# Substitutions in a nanobody against a virulence factor domain-containing protein

The target is a virulence factor domain-containing protein from Alphaproteobacteria.

Target sequence: MAQKIIVYWRDIPAQILVKQGRKSARRELPAMFMEAIDACAMRIGAKDSDAYMAEWRRTDPVSVTDDLETEADAALTDLVSAYPKERLKTLLANGGSEHD

Starting nanobody, numbered sequentially along the chain: QVQLQESGGGLVQPGSSLRLSCAASGFDFNALQMHWVRQAPGKGPEWVSIIFGDGSLTNYATSVKGRFSISRDNPSKTLYLQMNSLRPEDSAVYYCARLRPILNLEGEFTYEIDYRGQGTQVTVSS

This is the structural model for those sequences.
Amino acid sequence: MAQKIIVYWRDIPAQILVKQGRKSARRELPAMFMEAIDACAMRIGAKDSDAYMAEWRRTDPVSVTDDLETEADAALTDLVSAYPKERLKTLLANGGSEHD
Amino acid sequence: QVQLQESGGGLVQPGSSLRLSCAASGFDFNALQMHWVRQAPGKGPEWVSIIFGDGSLTNYATSVKGRFSISRDNPSKTLYLQMNSLRPEDSAVYYCARLRPILNLEGEFTYEIDYRGQGTQVTVSS
Repeated sequence: MAQKIIVYWRDIPAQILVKQGRKSARRELPAMFMEAIDACAMRIGAKDSDAYMAEWRRTDPVSVTDDLETEADAALTDLVSAYPKERLKTLLANGGSEHD
Repeated sequence: QVQLQESGGGLVQPGSSLRLSCAASGFDFNALQMHWVRQAPGKGPEWVSIIFGDGSLTNYATSVKGRFSISRDNPSKTLYLQMNSLRPEDSAVYYCARLRPILNLEGEFTYEIDYRGQGTQVTVSS
């Protein structure tokens, strides 16, 4: 089995990692996600590297099939679908968090 | 396609100043933070400076703080690095870059260069 990990800045997704031993597949979310992260970081004053880095997090690993590329592609599709522009606008208005 | 083109490097004496430029295209430059990174021969990349998209918020590596100044001109999509009081240890190829944190296999976040240009050589020697 392989392990799937999603990388967020606060509650905005940015990257997908699927790994098994030394093999991995990585995906980046579309550029608008990093644009939203940067906009939030500017608003909340997270401007030095320590404050900005402290908001990056990863999920607990989730077991997936050994088809690393297919699992990474499926995860990317699911995340893009789950974060339409309106959800990103709400996250931006809340400083990158779903709530509070 | 992202394109970054650095210019303005040269051979100068210690104590001199140089102004580096970086022309950007192929992405929404005005919305994104930008970085300067340098690499001396035989060494790994060293982060130098960051500027956020509105240009008002900056930070620097301790080794250059007080001597270097990052700025941007969003209408022309150009990033700048003003380097004052240059020292021999500042000699390197300088890159403008987009950086992103990446999760390594040991579970730690590191900065990785997402995109960079070809670089511009700065050499400081007497």

All structures and binding outcomes here are computed predictions for the target and binder together, and none is measured.

## G107L

Problem: What happens when binder G107, in CDR3, becomes leucine?

Solution: Predicted affinity is higher than for the starting design. Glycine only grazes target R58, whereas leucine packs against target I5, K19 and R58 and makes a backbone hydrogen bond to R58. The new side chain probably helps by covering nonpolar surface, which includes the long stems of lysine and arginine. This mutant becomes the reference, the design on which further substitutions are made and judged.

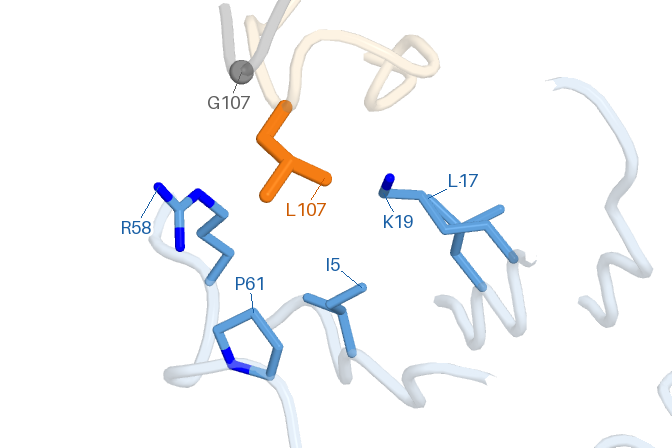
G107L beside target I5, K19 and R58, with the old side chain gray, the new one orange and target residues blue. Only one of the repeated predictions is pictured each time, with dashes for its possible hydrogen bonds; the text counts only contacts that most of the models share.

## L57A

Problem: How does shortening binder L57 in CDR2 to alanine affect the design?

Solution: Predicted affinity is about the same. Leucine rests against target K47, while alanine only brushes target A46. The leucine's contact with this target loop appears to contribute little. The reference keeps L57.

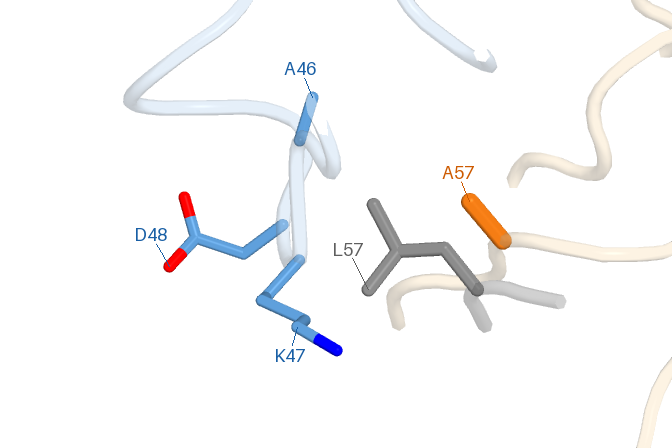
L57A near target A46, K47 and D48.

## G53P

Problem: What follows from replacing the flexible G53 in the binder's CDR2 with proline?

Solution: There is little change in predicted affinity. Proline packs against target M42, which glycine hardly reaches. Meanwhile binder Q33 loses its packing with target D38, and binder L103 with target L17, so the changes may cancel. The reference keeps glycine.

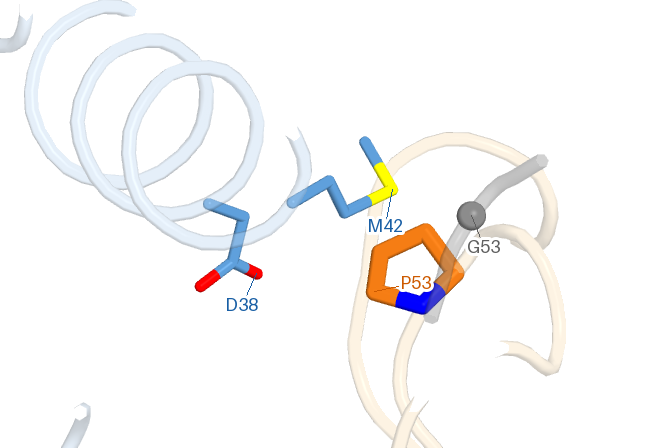
G53P with target D38 and M42.

## L32Y, R100L and L105Y

Problem: How does the binder fare with L32Y in CDR1 plus R100L and L105Y in CDR3?

Solution: Predicted affinity is far lower, and the mutant is dropped. In the reference, binder L32 lies against target E35 and D38, binder R100 forms a salt bridge with target E28, and binder L105 meets target K19 and R22. The mutant cannot be placed reliably on the target, so its contacts are unknown. The lost charge or either bulky ring could be responsible.

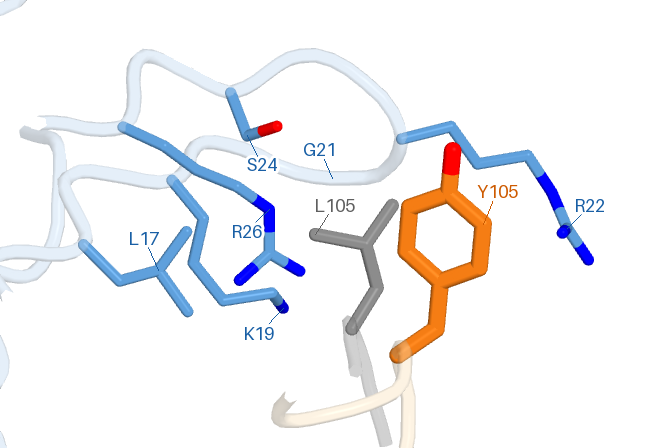
L105Y among target L17, K19, R22 and R26.

## R100K

Problem: Does it matter whether arginine or lysine supplies the positive charge at binder position 100?

Solution: Predicted affinity stays roughly level. Lysine keeps the salt bridge with target E28 but loses arginine's packing against it, suggesting that this packing is dispensable while the charge pair remains. The reference retains R100.

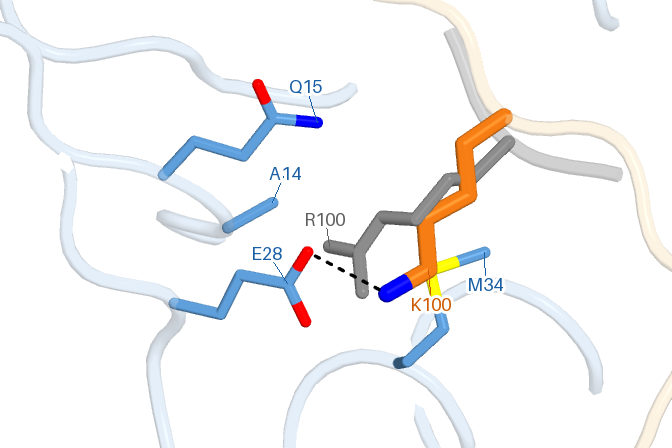
R100K with target Q15, E28 and M34.

## P101V

Problem: What is the effect of exchanging binder P101, in CDR3, for valine?

Solution: The mutant has higher predicted affinity and becomes the reference. Both residues make a backbone hydrogen bond to target Q15 and pack against target M53 and W56, so local contacts do not explain the gain. Elsewhere, binder Q33 and F52 gain contacts with target Y52, and binder N59 hydrogen-bonds to target S49, although some CDR1 packing is lost. Removing proline's constraint may let the binder settle differently.

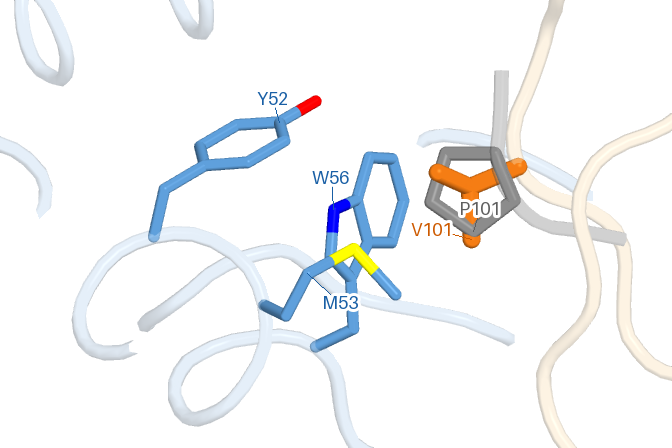
P101V beside target Y52, M53 and W56.

## L32R

Problem: Binder L32 sits near acidic target residues, so what does arginine do there?

Solution: Predicted affinity is essentially unchanged. Leucine only skims target D38 in this reference, and arginine forms a salt bridge with it. However, binder Q33 loses its hydrogen bond to target Y52. That loss, or the cost of drawing charges out of water, may offset the bridge. L32 stays.

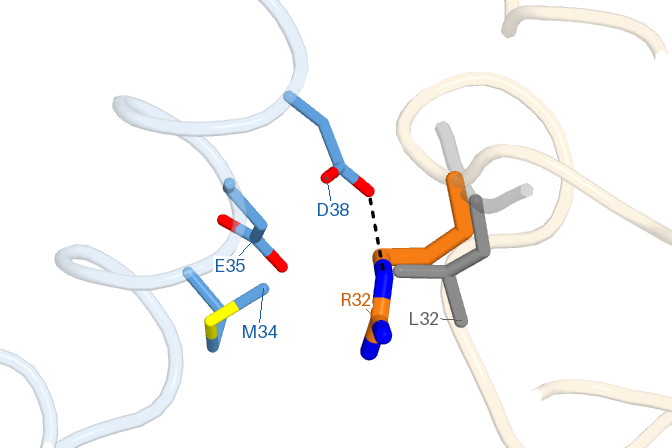
L32R facing target M34, E35 and D38.

## I102V

Problem: What comes of trimming binder I102, in CDR3, to valine?

Solution: The mutant and the reference have similar predicted affinity. Either side chain makes only glancing contact with target Q15 and R26, so the removed carbon probably does little at the interface. The reference keeps I102.

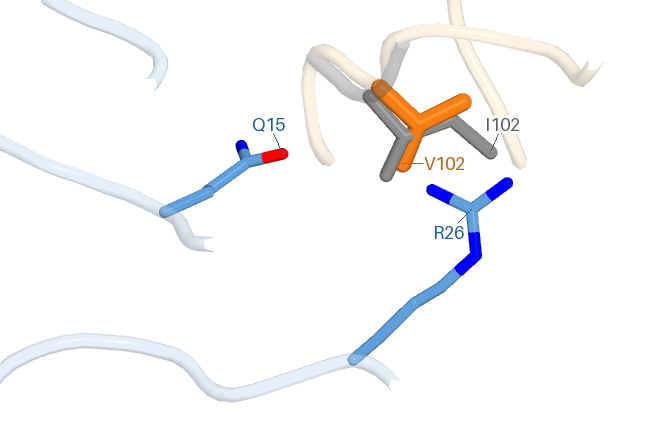
I102V near target Q15 and R26.

## D54V, V101R and I102H

Problem: What happens when the binder takes D54V in CDR2 with V101R and I102H in CDR3?

Solution: Predicted affinity is much lower, so the reference stands. Binder D54 had packed against target M42, and binder I102 had little contact, but the mutant yields no trustworthy bound structure for comparison. Forcing a long, charged arginine into valine's place against target M53 and W56 is a plausible cause, though it is not tested alone.

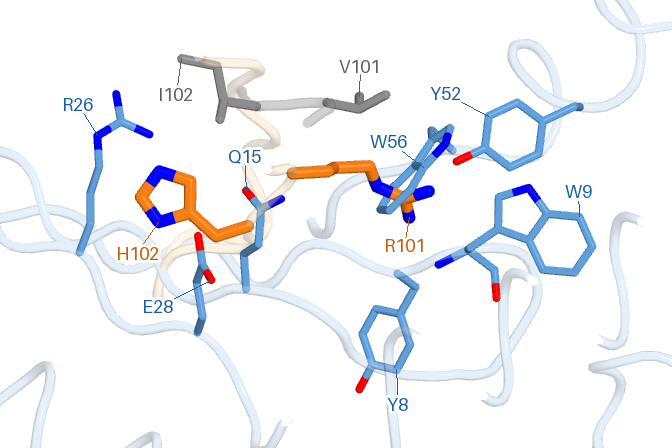
V101R and I102H laid onto the reference's pose, with target Q15, R26, Y52 and W56.

## L57Y

Problem: How does an aromatic tyrosine compare with leucine at binder position 57?

Solution: Tyrosine gives lower predicted affinity and is not kept. Leucine here contacts target A46 and D48, while tyrosine contacts target K47 and D48. Binder Q33 loses its hydrogen bond to target Y52, and binder F52 its packing there. Since alanine was tolerated earlier, the trouble may be a large ring disturbing neighboring contacts.

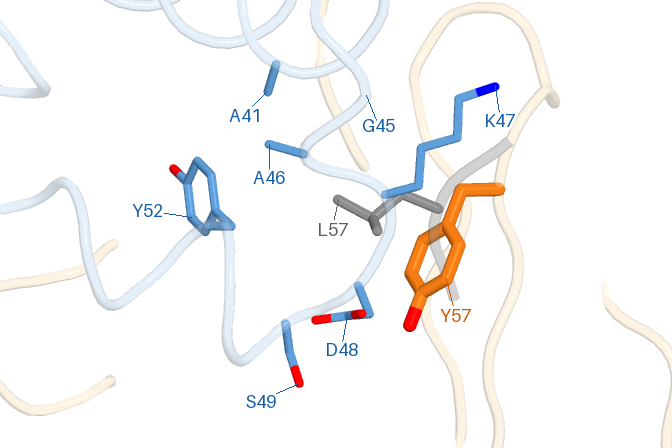
L57Y alongside target A46, K47, D48 and Y52.

## F52Y, R100F and F109L

Problem: What results from combining binder F52Y in CDR2 with R100F and F109L in CDR3?

Solution: Predicted affinity is lower, and none of the three is retained. Binder F100 cannot form the salt bridge to target E28 and scarcely reaches it. The binder's new tyrosine keeps target A41 and M42 but loses target Y52, while binder L109 preserves packing with target V7, W56 and R57. The first two substitutions are the likelier causes, but their effects cannot be separated.

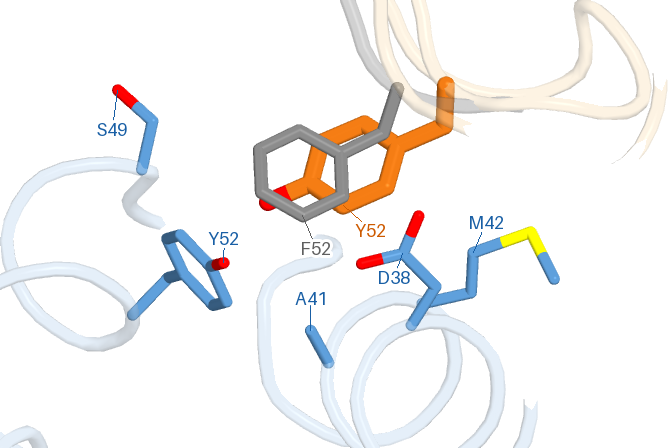
Binder F52Y with target A41, M42 and Y52.

## L57H, V101W and N104D

Problem: How does the binder respond to L57H in CDR2 together with V101W and N104D in CDR3?

Solution: This combination has lower predicted affinity and is set aside. Histidine adds hydrogen bonds to the backbone of target A46 and K47. Tryptophan keeps valine's contacts with target Q15 and W56 but loses target M53, perhaps because it is too large. Binder residue 104 stays at the fringe of target L17 and R26. Extra hydrogen bonds do not ensure a better prediction.

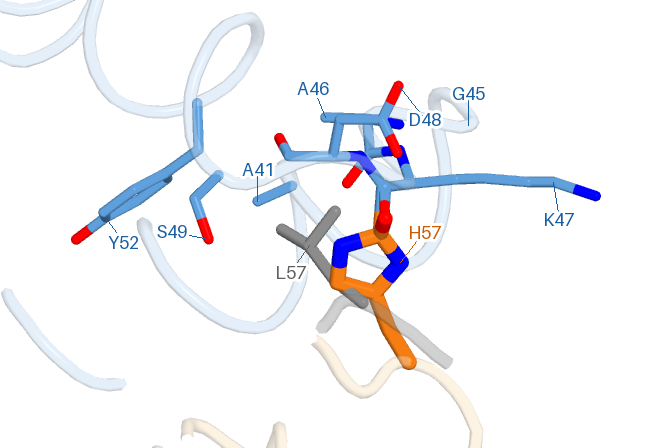
L57H beside target A46, K47 and D48.

## D28N, T58Y and F109M

Problem: What do binder D28N in CDR1, T58Y in CDR2 and F109M in CDR3 do together?

Solution: Predicted affinity is far higher, and all three enter the reference. Binder D28 had placed a negative charge near target E35. Neutral asparagine instead hydrogen-bonds to it, and binder A31 and L32 gain packing on the same helix. Binder residue 58 has no stable target contact before or after, and methionine at 109 trades target W56 for R58. Relief of charge repulsion is an appealing explanation, but no mutant isolates it.

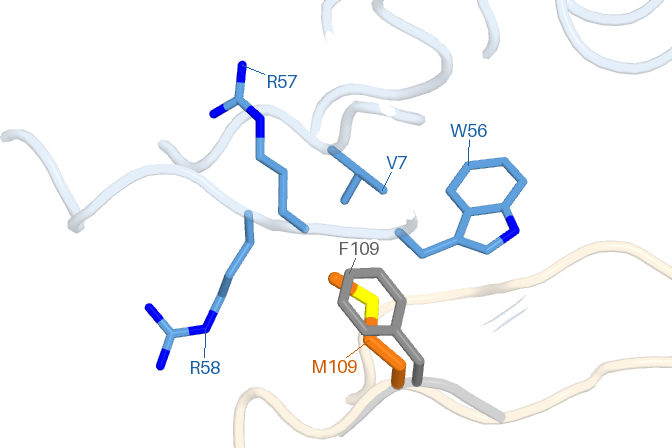
F109M with target V7, W56, R57 and R58.

## G53P, M109F and Y111W

Problem: What happens when binder G53P is tried with M109F and Y111W in CDR3?

Solution: Predicted affinity is higher, making this mutant the reference. Proline packs against target D38 and M42, where glycine offered little. Phenylalanine regains target W56 in place of R58, and tryptophan adds target Y52 to tyrosine's contact with target M53. Broader nonpolar packing may explain the gain. Proline alone made little difference earlier, and the credit belongs to the set.

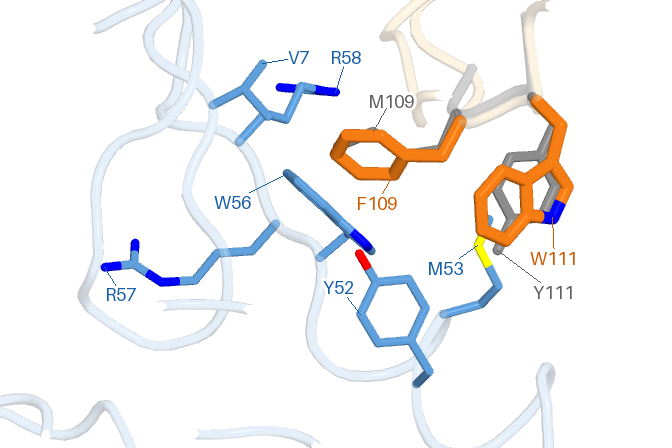
M109F and Y111W among target V7, Y52, M53, W56 and R57.

## Q33A

Problem: What is the effect of cutting binder Q33, in CDR1, back to alanine?

Solution: Predicted affinity is lower. The backbone hydrogen bond to target D38 survives, but glutamine's side-chain hydrogen bonds to target D38 and Y52 disappear. A new salt bridge from binder R98 to target D38 apparently fails to compensate. Q33 stays.

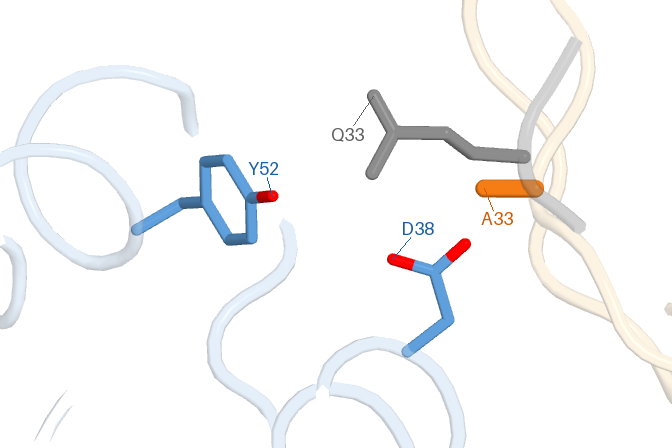
Q33A with target D38 and Y52.

## L32N

Problem: How does polar asparagine compare with the similarly sized leucine at binder position 32?

Solution: With asparagine, predicted affinity is lower. Leucine now packs against target M34 and E35, whereas asparagine finds no lasting partner. Binder N28 also loses target E35, and binder Q33 loses its backbone hydrogen bond to target D38. Leucine seems to steady CDR1 here, and the arginine tolerated earlier at least reached the helix. The reference keeps L32.

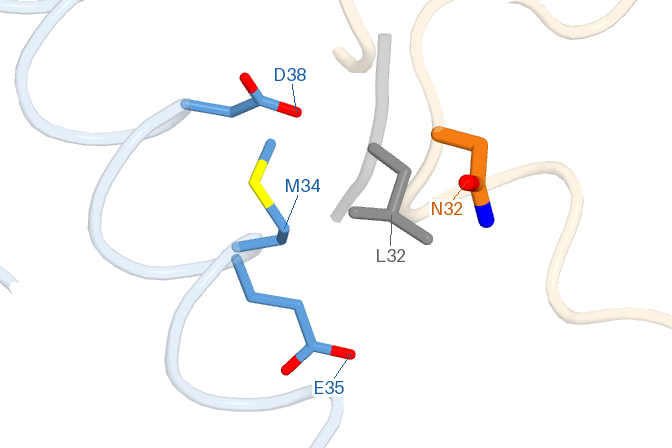
L32N near target M34, E35 and D38.

## Q33F

Problem: What follows when binder Q33 becomes phenylalanine?

Solution: Predicted affinity is far lower, and glutamine is retained. The ring packs against target D38 and A41, and the backbone hydrogen bond remains, but the side-chain hydrogen bonds are gone. Binder F52 also loses its packing with those same two residues. Crowding this neighbor and covering a charged aspartate may explain why phenylalanine costs more than alanine.

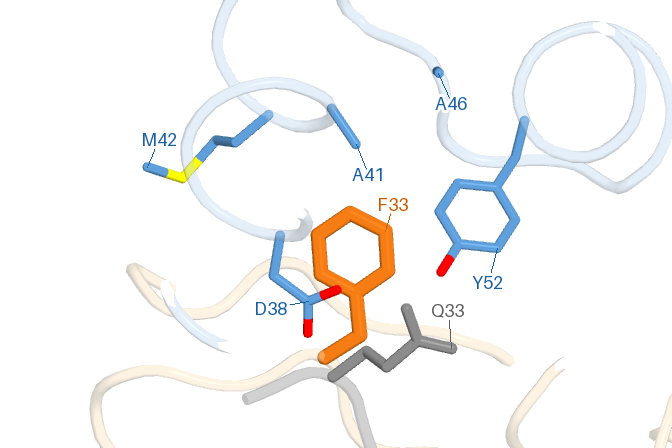
Q33F among target D38, A41, M42 and Y52.

## The final design

The best design is the reference established by G53P, M109F and Y111W. It differs from the start by D28N, G53P, T58Y, P101V, G107L and Y111W. Its predicted affinity is far higher, and its interface is modeled with confidence.

Final sequence: QVQLQESGGGLVQPGSSLRLSCAASGFNFNALQMHWVRQAPGKGPEWVSIIFPDGSLYNYATSVKGRFSISRDNPSKTLYLQMNSLRPEDSAVYYCARLRVILNLELEFTWEIDYRGQGTQVTVSS

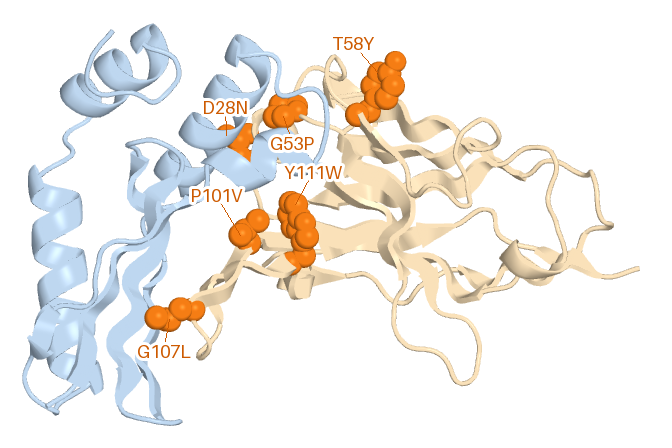
The whole final complex, with the target pale blue, the binder pale orange and side chains that differ from the start as orange spheres.

## What this target wants from a binder

The predictions favor a largely hydrophobic CDR3. Binder L103, L105, L107 and F109 cover the target's strands around I5, V7, L17, K19 and W56 to R58. A compact valine at binder 101 and tryptophan at 111 share target M53, while arginine or lysine at binder 100 pairs with target E28.

Along the target helix from M34 to M42, the favored binder has neutral N28, leucine at 32, and F52, P53 and D54 for packing, though several of these were changed only in combination. The evidence is more direct for binder Q33, which hydrogen-bonds to target D38 and Y52 and outperforms both replacements.

The predictions disfavor nonpolar replacements for binder Q33, asparagine at 32 and tyrosine at 57. With less certainty, they argue against a negative charge beside target E35, an uncharged residue at binder 100, and a bulky or charged one at binder 101.